The target is a DUF302 domain-containing protein from the Sulfolobaceae. Its site is largely helical, mixing hydrophobic and basic side chains from the early part of the chain with those at its C-terminal end. The binder was an antibody Fv.

Target sequence: MKEIVIKTELPYNYKKLKGFFISPGVLRLFYDAKSIEVAGNLSYIINNKYNAIVYFSMSDIVWEIYSKNNKLKNKISIWLYPIINDNTGLHLKFETSRILPLKRTLESEVKAEVELLKSLLDALRRF

Starting binder: VH: EVHLVESGGGLVQPGRSLRLSCAASGFTLEFSALHWVRQAPGKGLEWVSDINIFGDNTGYADSVKGRFTVSRDNAKNSLYLQMNSLRGEDTAIYYCAKLEFFLRGGVYFYMDVWGQGTTVTVSS VL: DIQMTQSPILLSASVGDRVTITCRASQSIGSNFNWYQQRTNGSPRLLIYAADNLQSGVPSRFSGSGSGTDFTLTINSLQPDDEADYYCQQFNYSGGITFGAGTRLEIK

Predicted complex (target, then binder):
């Protein structure tokens, strides 16, 4: 699987962000999720097509997205840690079985998703 | 299935207080935001108040600032609106509405689920 | 603050008609714009979010268009159940939350 790693800082408190990253709202960011249906505890159906599960692996929050034939399509590993000024460090690993786009183009796409995440979190600070 | 149920409305005299509740089910309030929206008799919708997804920032319409206080209890999965110094113009149906967001080249918000409302009448 | 002006205030039409309701923002709001329906004695119901996205469960005869300051809700082939009040909303995290005054749609 192709792998992209992003390291950045998020403008909000670490303890409060952990709850958000285990919530299905995260799927709207990294997957064009127009509908998200609860399928079970920490288990979801995206767009009536893909199955998503979330779990902890050591300190990581891990999302796995599967096709209808139970093939792993994407894996998102999220490590959050406290940094100065009550902000949060983010280490994000995005893994995909997609053949296209090429790794450089995929990296640009994932970076854009992380910037959109920063915008979302800033907006959710108000709302 | 997501449901919101408002309660605590009633008839009160001007200057008195009421506390409204909104009980949420089918989702966890900890990772969601709820808004208070009201509708005076024969009038349109007016946003009243919210508390953010993290519980540490609140918003109020100018017409209610200093008189109304929004709060939430994640353990009870509930939103509250404490309404003090009530006036005749506060007479309305009060709705609870769930914040949702859409991400496509930007961040867009909307209210996707609404409760049935609870009626507050402020009359001398 | 951002004002939302709806027109018409009252609209009367027949089953099968194509109707449009407009809403104008006092300044550009991009696509930070939604439409809601409220039937008599009912709660508001989301129809359209982010200007032109149809909410799940809303009939396809409803559509939204516009960006910036001018927005339109269209109902193709009006049905009896569409008799309601319709509200536009701007929802901009930097500009607040404002509803239009409403449009009452009556079926002849």
């Amino acid at each position: 699987m192709k792998e992209i790693v992003i390291k950045t800082e998020l403008p909000y408190n670490y303890k409060k962000l952990k709850g958000f990253f285990i919530s299905p709202g995260v799927l709207r960011l990294f997957y064009d999720a127009k509908s998200i249906e609860v399928a079970g505890n920490l288990s979801y159906i995206i767009n009536n097509k893909y199955n998503a599960i979330v779990y902890f692996s050591m300190s990581d929050i891990v999302w796995e997205i599967y096709s209808k034939n139970n093939k792993l399509k994407n894996k998102i590993s999220i490590w959050l840690y406290p940094i100065i000024n009550d902000n949060t460090g983010l280490h994000l690993k995005f893994e995909t079985s997609r053949i296209l786009p090429l790794k450089r183009t995929l990296e640009s796409e994932v970076k854009a998703e992380v910037e959109l995440l920063k915008s979302l979190l800033d907006a959710l600070r108000r709302f | 299935e997501v449901h919101l149920v408002e309660s605590g409305g009633g008839l009160v005299q001007p200057g008195r207080s009421l506390r409204l509740s909104c009980a949420a089910s089918g989702f966890t309030l900890e990772f969601s935001a709820l808004h208070w929206v009201r509708q005076a008799p024969g009038k349109g919708l007016e946003w009243v108040s919210d508390i953010n997804i993290f519980g540490d920032n609140t918003g109020y319409a100018d017409s209610v600032k200093g008189r109304f206080t929004v709060s939430r209890d994640n353990a009870k999965n509930s939103l509250y609106l404490q309404m003090n110094s009530l006036r005749g113009e506060d007479t309305a149906i009060y709705y609870c509405a769930k914040l949702e967001f859409f991400l496509r080249g930007g961040v867009y918000f909307y209210m996707d689920v609404w409760g049935q409302g609870t009626t507050v009448t402020v009359s001398s | 603050d951002i004002q939302m002006t709806q027109s018409p205030i009252l609209l009367s039409a027949s089953v099968g008609d194509r109707v449009t309701i407009t809403c104008r923002a006092s300044q550009s709001i991009g696509s930070n714009f939604n439409w809601y329906q409220q039937r008599t004695n009912g709660s508001p119901r989301l129809l359209i979010y982010a200007a032109d996205n149809l909410q799940s469960g809303v009939p396809s005869r409803f559509s939204g268009s516009g960006s910036g300051t001018d927005f339109t809700l269209t109902i193709n082939s009006l049905q009896p159940d569409d008799e309601a009040d319709y509200y536009c909303q701007q929802f901009n995290y930097s500009g607040g939350i404002t509803f239009g005054a409403g449009t009452r749609l009556e079926i002849k």

Nothing here rests on measurement: every structure and outcome was predicted. Binder residues carry H: for the heavy chain or L: for the light, numbered sequentially along each, and unprefixed residues belong to the target. Each variant was built on and compared with the baseline, the best design up to that point.

The first variant combined H:p.Asn57Trp and H:p.Phe109Ile, and predicted binding was diminished. In CDR-H2, the new indole rested on Arg126, which the asparagine had only grazed. In CDR-H3, H:Phe109 had lain against Ala123, Leu124 and Phe127, whereas the smaller isoleucine hardly reached this patch. Lost hydrophobic cover may have outweighed the gain, although neither replacement was tried alone.

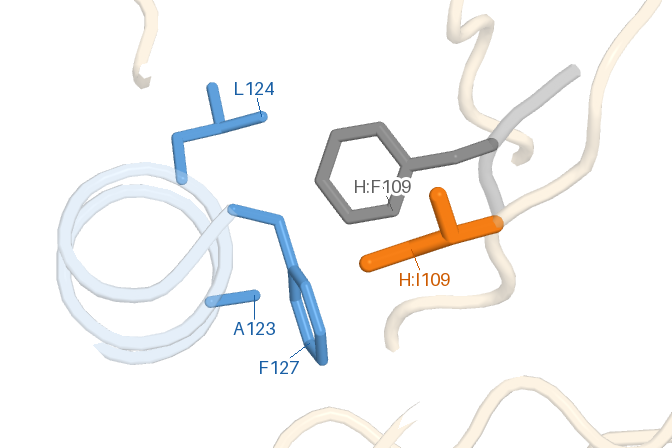
H:p.Phe109Ile beside Ala123, Leu124 and Phe127, with the old side chain gray, the new one orange and target residues blue. Throughout, dashed lines are the polar contacts of just the one model drawn; the text counts only contacts that most of the models share.

Where L:p.Gly96Pro was made, modelled affinity was roughly preserved. Neither residue kept a steady contact with the target, and CDR-L3 apparently tolerated the stiffer backbone.

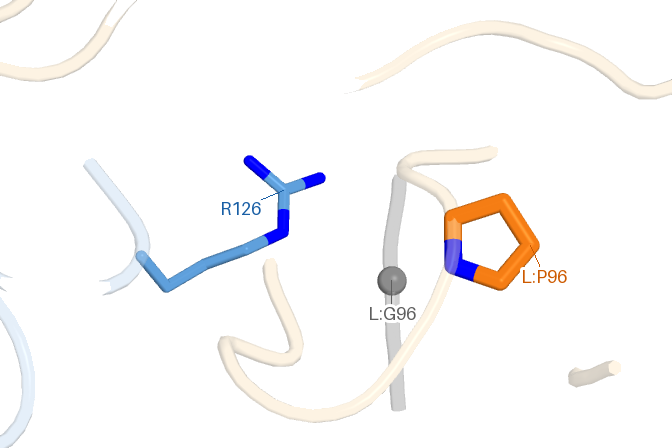
L:p.Gly96Pro, shown with Arg126.

Under H:p.Asn52Arg, H:p.Phe54Val and H:p.Leu103His together, predicted affinity moved sharply downward. Originally, H:Asn52 hydrogen-bonded to the Arg125 backbone, H:Phe54 nestled among Tyr12, Lys16, Leu17 and Leu124, and H:Leu103 met Leu29, Leu116 and Leu120. Shrinking one hydrophobic anchor and making another polar could have been costly, but the variant could not be placed reliably, so its contacts remained unknown.

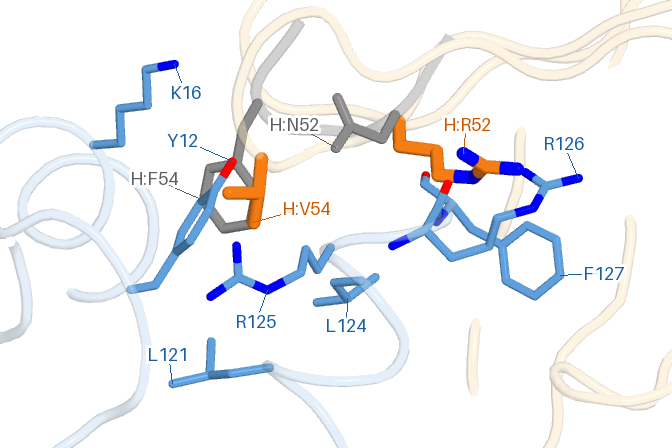
H:p.Asn52Arg and H:p.Phe54Val, laid onto the earlier pose, with Tyr12, Lys16 and Leu124 to Phe127.

For H:p.Phe54Arg, the likely result was little change in binding. Arginine kept contact with Tyr12 and formed hydrogen bonds involving the Pro11 backbone and Lys16. However, it brought positive charge near Arg125, and H:Asp56 lost its bonds to Tyr12 and Lys16. Gains and losses seemed to cancel.

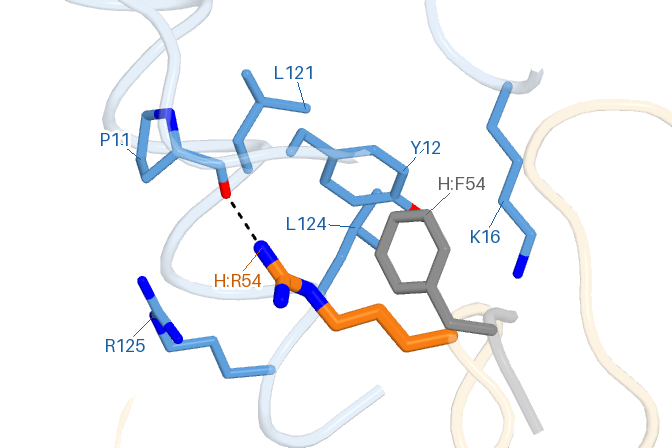
H:p.Phe54Arg among Pro11, Tyr12, Lys16 and Arg125, with the old binder laid onto the new pose.

On its own, H:p.Asn52Arg had essentially no effect on predicted binding. The hydrogen bond moved from the backbone of Arg125 to that of Arg126, and contact with Phe127 persisted, although H:Asp56 again lost its partners. This replacement alone therefore did not explain the earlier triple variant's decline.

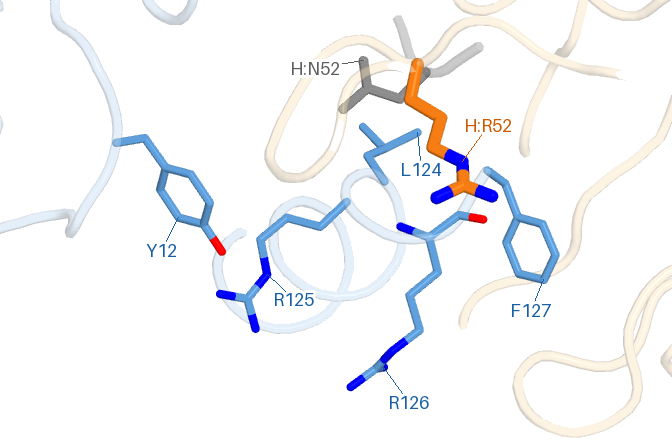
H:p.Asn52Arg beside Arg125, Arg126 and Phe127.

The variant carrying H:p.Phe31Arg, H:p.Asp50Glu and H:p.Phe54Tyr was predicted to be a far worse binder than the baseline. H:Phe31 of CDR-H1 had covered Gly19, Phe20 and Ser23, and H:Asp50 had formed a salt bridge with Arg126. The replacements put a charge at the first site, lengthened the acid and added a hydroxyl to the H:Phe54 ring. No dependable pose emerged to show which mattered.

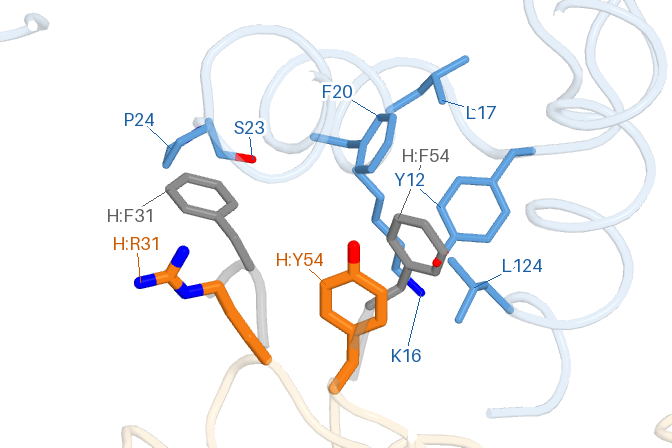
H:p.Phe54Tyr and H:p.Phe31Arg, with Tyr12, Lys16, Phe20, Ser23 and Leu124.

Next, H:p.Glu100Tyr was examined in CDR-H3. Computed binding was largely unaffected. The salt bridge to Arg28 gave way to a glancing contact, while H:Phe109 reached Leu120 and L:Tyr93 left Ala123 and Phe127. The ion pair appeared dispensable here, perhaps because exposed charges are already well satisfied by water.

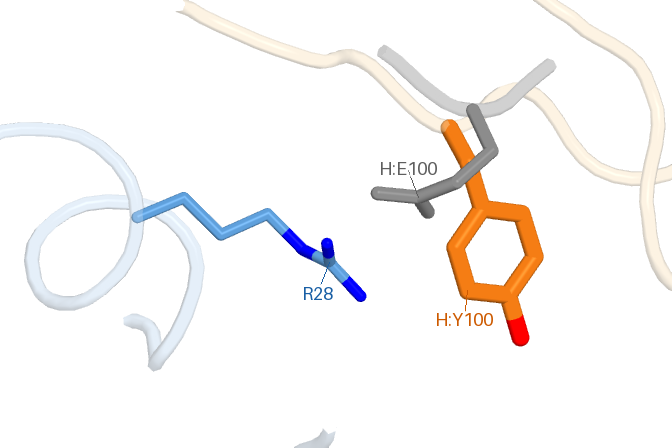
H:p.Glu100Tyr beside Arg28.

Where L:p.Phe91Tyr was made, predicted affinity held about level. Either ring lay against Phe127 from CDR-L3, and the added hydroxyl found no partner on the target.

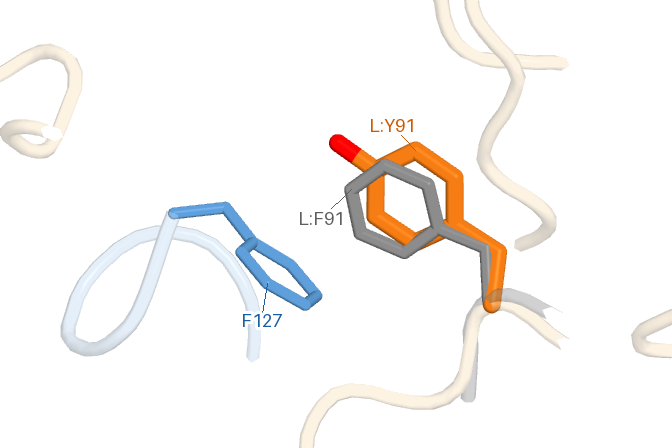
L:p.Phe91Tyr beside Phe127.

Under H:p.Phe54Trp and H:p.Phe109Leu, modelled affinity moved upward, and this variant became the baseline. Tryptophan retained Tyr12 and Lys16 while trading Leu17 and Leu124 for Arg125, and a broad indole suits such long basic side chains. Leucine gave up Leu124 but stayed against Ala123 and Phe127, which isoleucine had scarcely managed. The credit could not be divided between the replacements.

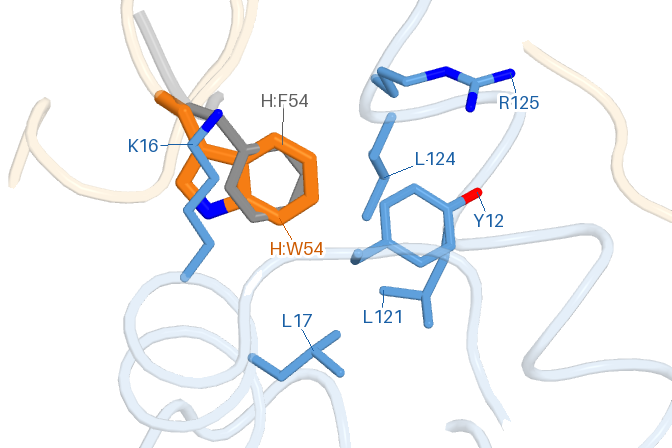
H:p.Phe54Trp among Tyr12, Lys16, Leu17, Leu124 and Arg125.

For H:p.Leu34Met, H:p.Ile53Met and H:p.Phe102Tyr together, the likely result was better binding, and all three were carried forward. Positions H:34 and H:102 had no steady target contact before or after, and H:Met53 merely brushed Gly19, Phe20 and Leu124, the last of which isoleucine had pressed against. Direct contacts thus explained little. The loops may have settled differently, since H:Phe31 gained Ile22 and Pro24, and H:Trp54 exchanged Tyr12 for Leu124.

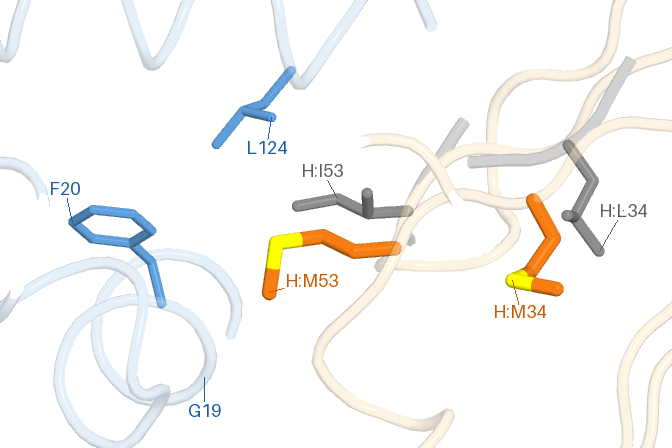
H:p.Ile53Met and H:p.Leu34Met, with Gly19, Phe20 and Leu124.

Together, H:p.Asn52Ala and H:p.Gly106Ser weakened predicted binding. Alanine touched Arg125 and Phe127 but could not reproduce the amide's hydrogen bond to the Arg125 backbone. Serine, like glycine, only skimmed Leu116 from CDR-H3. H:Phe31 also shifted off Ile22, Ser23 and Pro24, so the missing bond was only one possible cause.

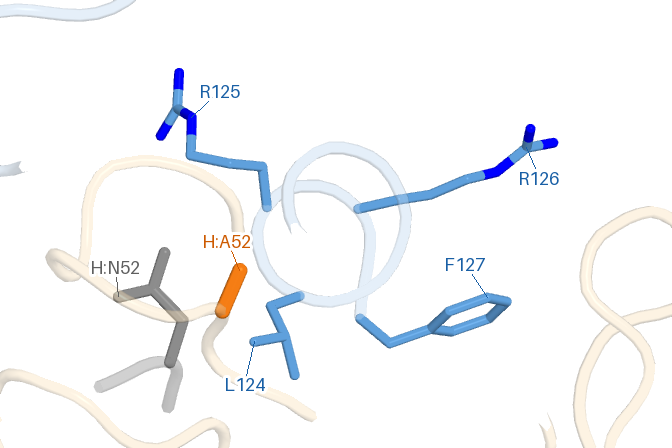
H:p.Asn52Ala beside Leu124, Arg125, Arg126 and Phe127.

The variant with H:p.Ala33Leu, L:p.Ser94Tyr and L:p.Gly96Met was modelled as a much poorer binder than the baseline. H:Ala33 and L:Gly96 had both just reached Phe127, and neither successor did, with leucine grazing Leu124 instead. Tyrosine met Arg125 where serine had made no steady contact, while H:Trp54 lost Leu124 and its bond to the Lys16 backbone. The combined bulk may have pushed the target's C-terminal end out of register.

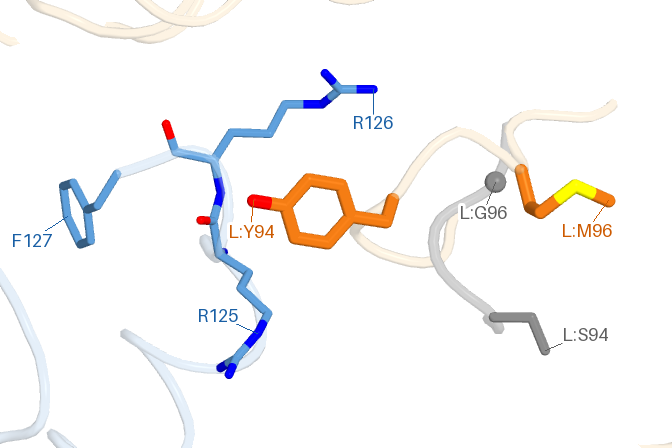
L:p.Ser94Tyr and L:p.Gly96Met with Arg125, Arg126 and Phe127, the old binder laid onto the new pose.

Then H:p.Asn52Gly, H:p.Asp56Glu and H:p.Leu103Arg were examined together. Predicted binding was diminished. Glycine forfeited the bond to the Arg125 backbone, while glutamate preserved the salt bridge with Lys16. Arginine still lay along Leu116 and Leu120, adding a hydrogen bond to the Leu29 backbone and a salt bridge with Glu113. These gains evidently did not offset the cost, whether it arose at H:52 or from placing a charge among leucines.

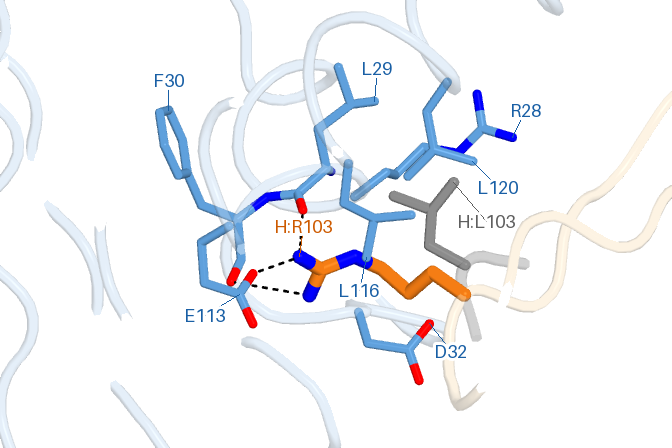
H:p.Leu103Arg among Leu29, Asp32, Glu113, Leu116 and Leu120.

Where H:p.Ser32Tyr was made, predicted affinity climbed, and the replacement entered the baseline. Serine had made no steady contact from CDR-H1, and tyrosine only grazed Pro24. H:Phe101, however, gained a backbone hydrogen bond with Arg28, suggesting that the ring helped indirectly by bracing CDR-H3.

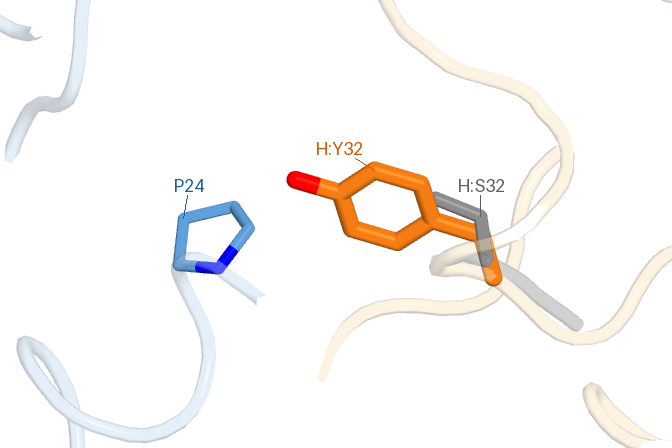
H:p.Ser32Tyr beside Pro24.

Under H:p.Asn52Ala alone, computed affinity moved downward. Alanine again touched Arg125 and Phe127 without hydrogen-bonding, and H:Trp54 lost its bond to the Lys16 backbone. Together with the glycine and arginine variants, this suggested that H:52 needed a side chain able to bond to the target's backbone.

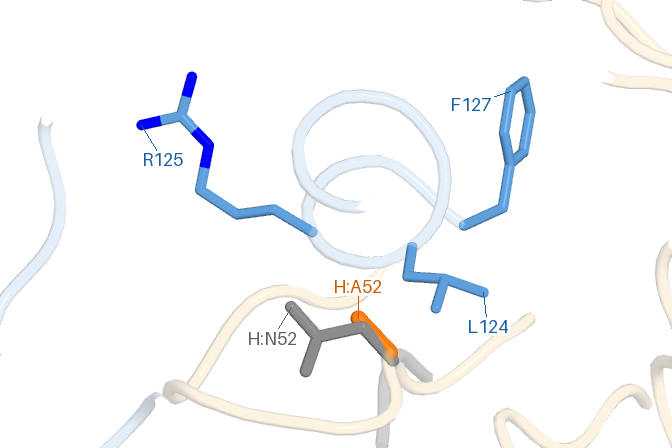
H:p.Asn52Ala with Leu124, Arg125 and Phe127.

The best design overall carried H:p.Ser32Tyr, H:p.Leu34Met, H:p.Ile53Met, H:p.Phe54Trp, H:p.Phe102Tyr and H:p.Phe109Leu. It was predicted to bind far better than the starting antibody, through a confidently modelled interface.

Final binder: VH: EVHLVESGGGLVQPGRSLRLSCAASGFTLEFYAMHWVRQAPGKGLEWVSDINMWGDNTGYADSVKGRFTVSRDNAKNSLYLQMNSLRGEDTAIYYCAKLEFYLRGGVYLYMDVWGQGTTVTVSS VL: DIQMTQSPILLSASVGDRVTITCRASQSIGSNFNWYQQRTNGSPRLLIYAADNLQSGVPSRFSGSGSGTDFTLTINSLQPDDEADYYCQQFNYSGGITFGAGTRLEIK

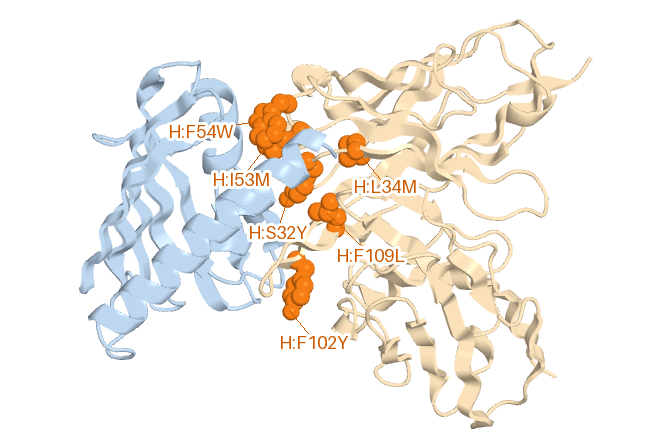
The whole final complex, with the target pale blue, the binder pale orange and side chains differing from the start as orange spheres.

For this target, the predictions favored broad hydrophobic cover secured by hydrogen bonds to its backbone. H:Leu109, L:Phe91, L:Tyr93 and L:Ile97 surrounded Phe127, while H:Phe101, H:Leu103 and H:Val107 covered Leu120 and its neighbors. Aromatic residues suited H:31 and H:32 near Pro24, and a large side chain suited H:54, with tryptophan spanning Lys16, Leu121, Leu124 and Arg125. Position H:52 called for a hydrogen-bond donor such as asparagine. H:Asp56 and H:Glu100 complemented Lys16 and Arg28, though each salt bridge could be lost without a clear net penalty.

The clearest thing to avoid was removing the donor at H:52. On the weaker evidence of combined replacements, the predictions also disfavored polar or charged residues at H:31 and H:103, β-branched residues at H:54 and H:109, and added bulk at H:33, L:94 and L:96 together.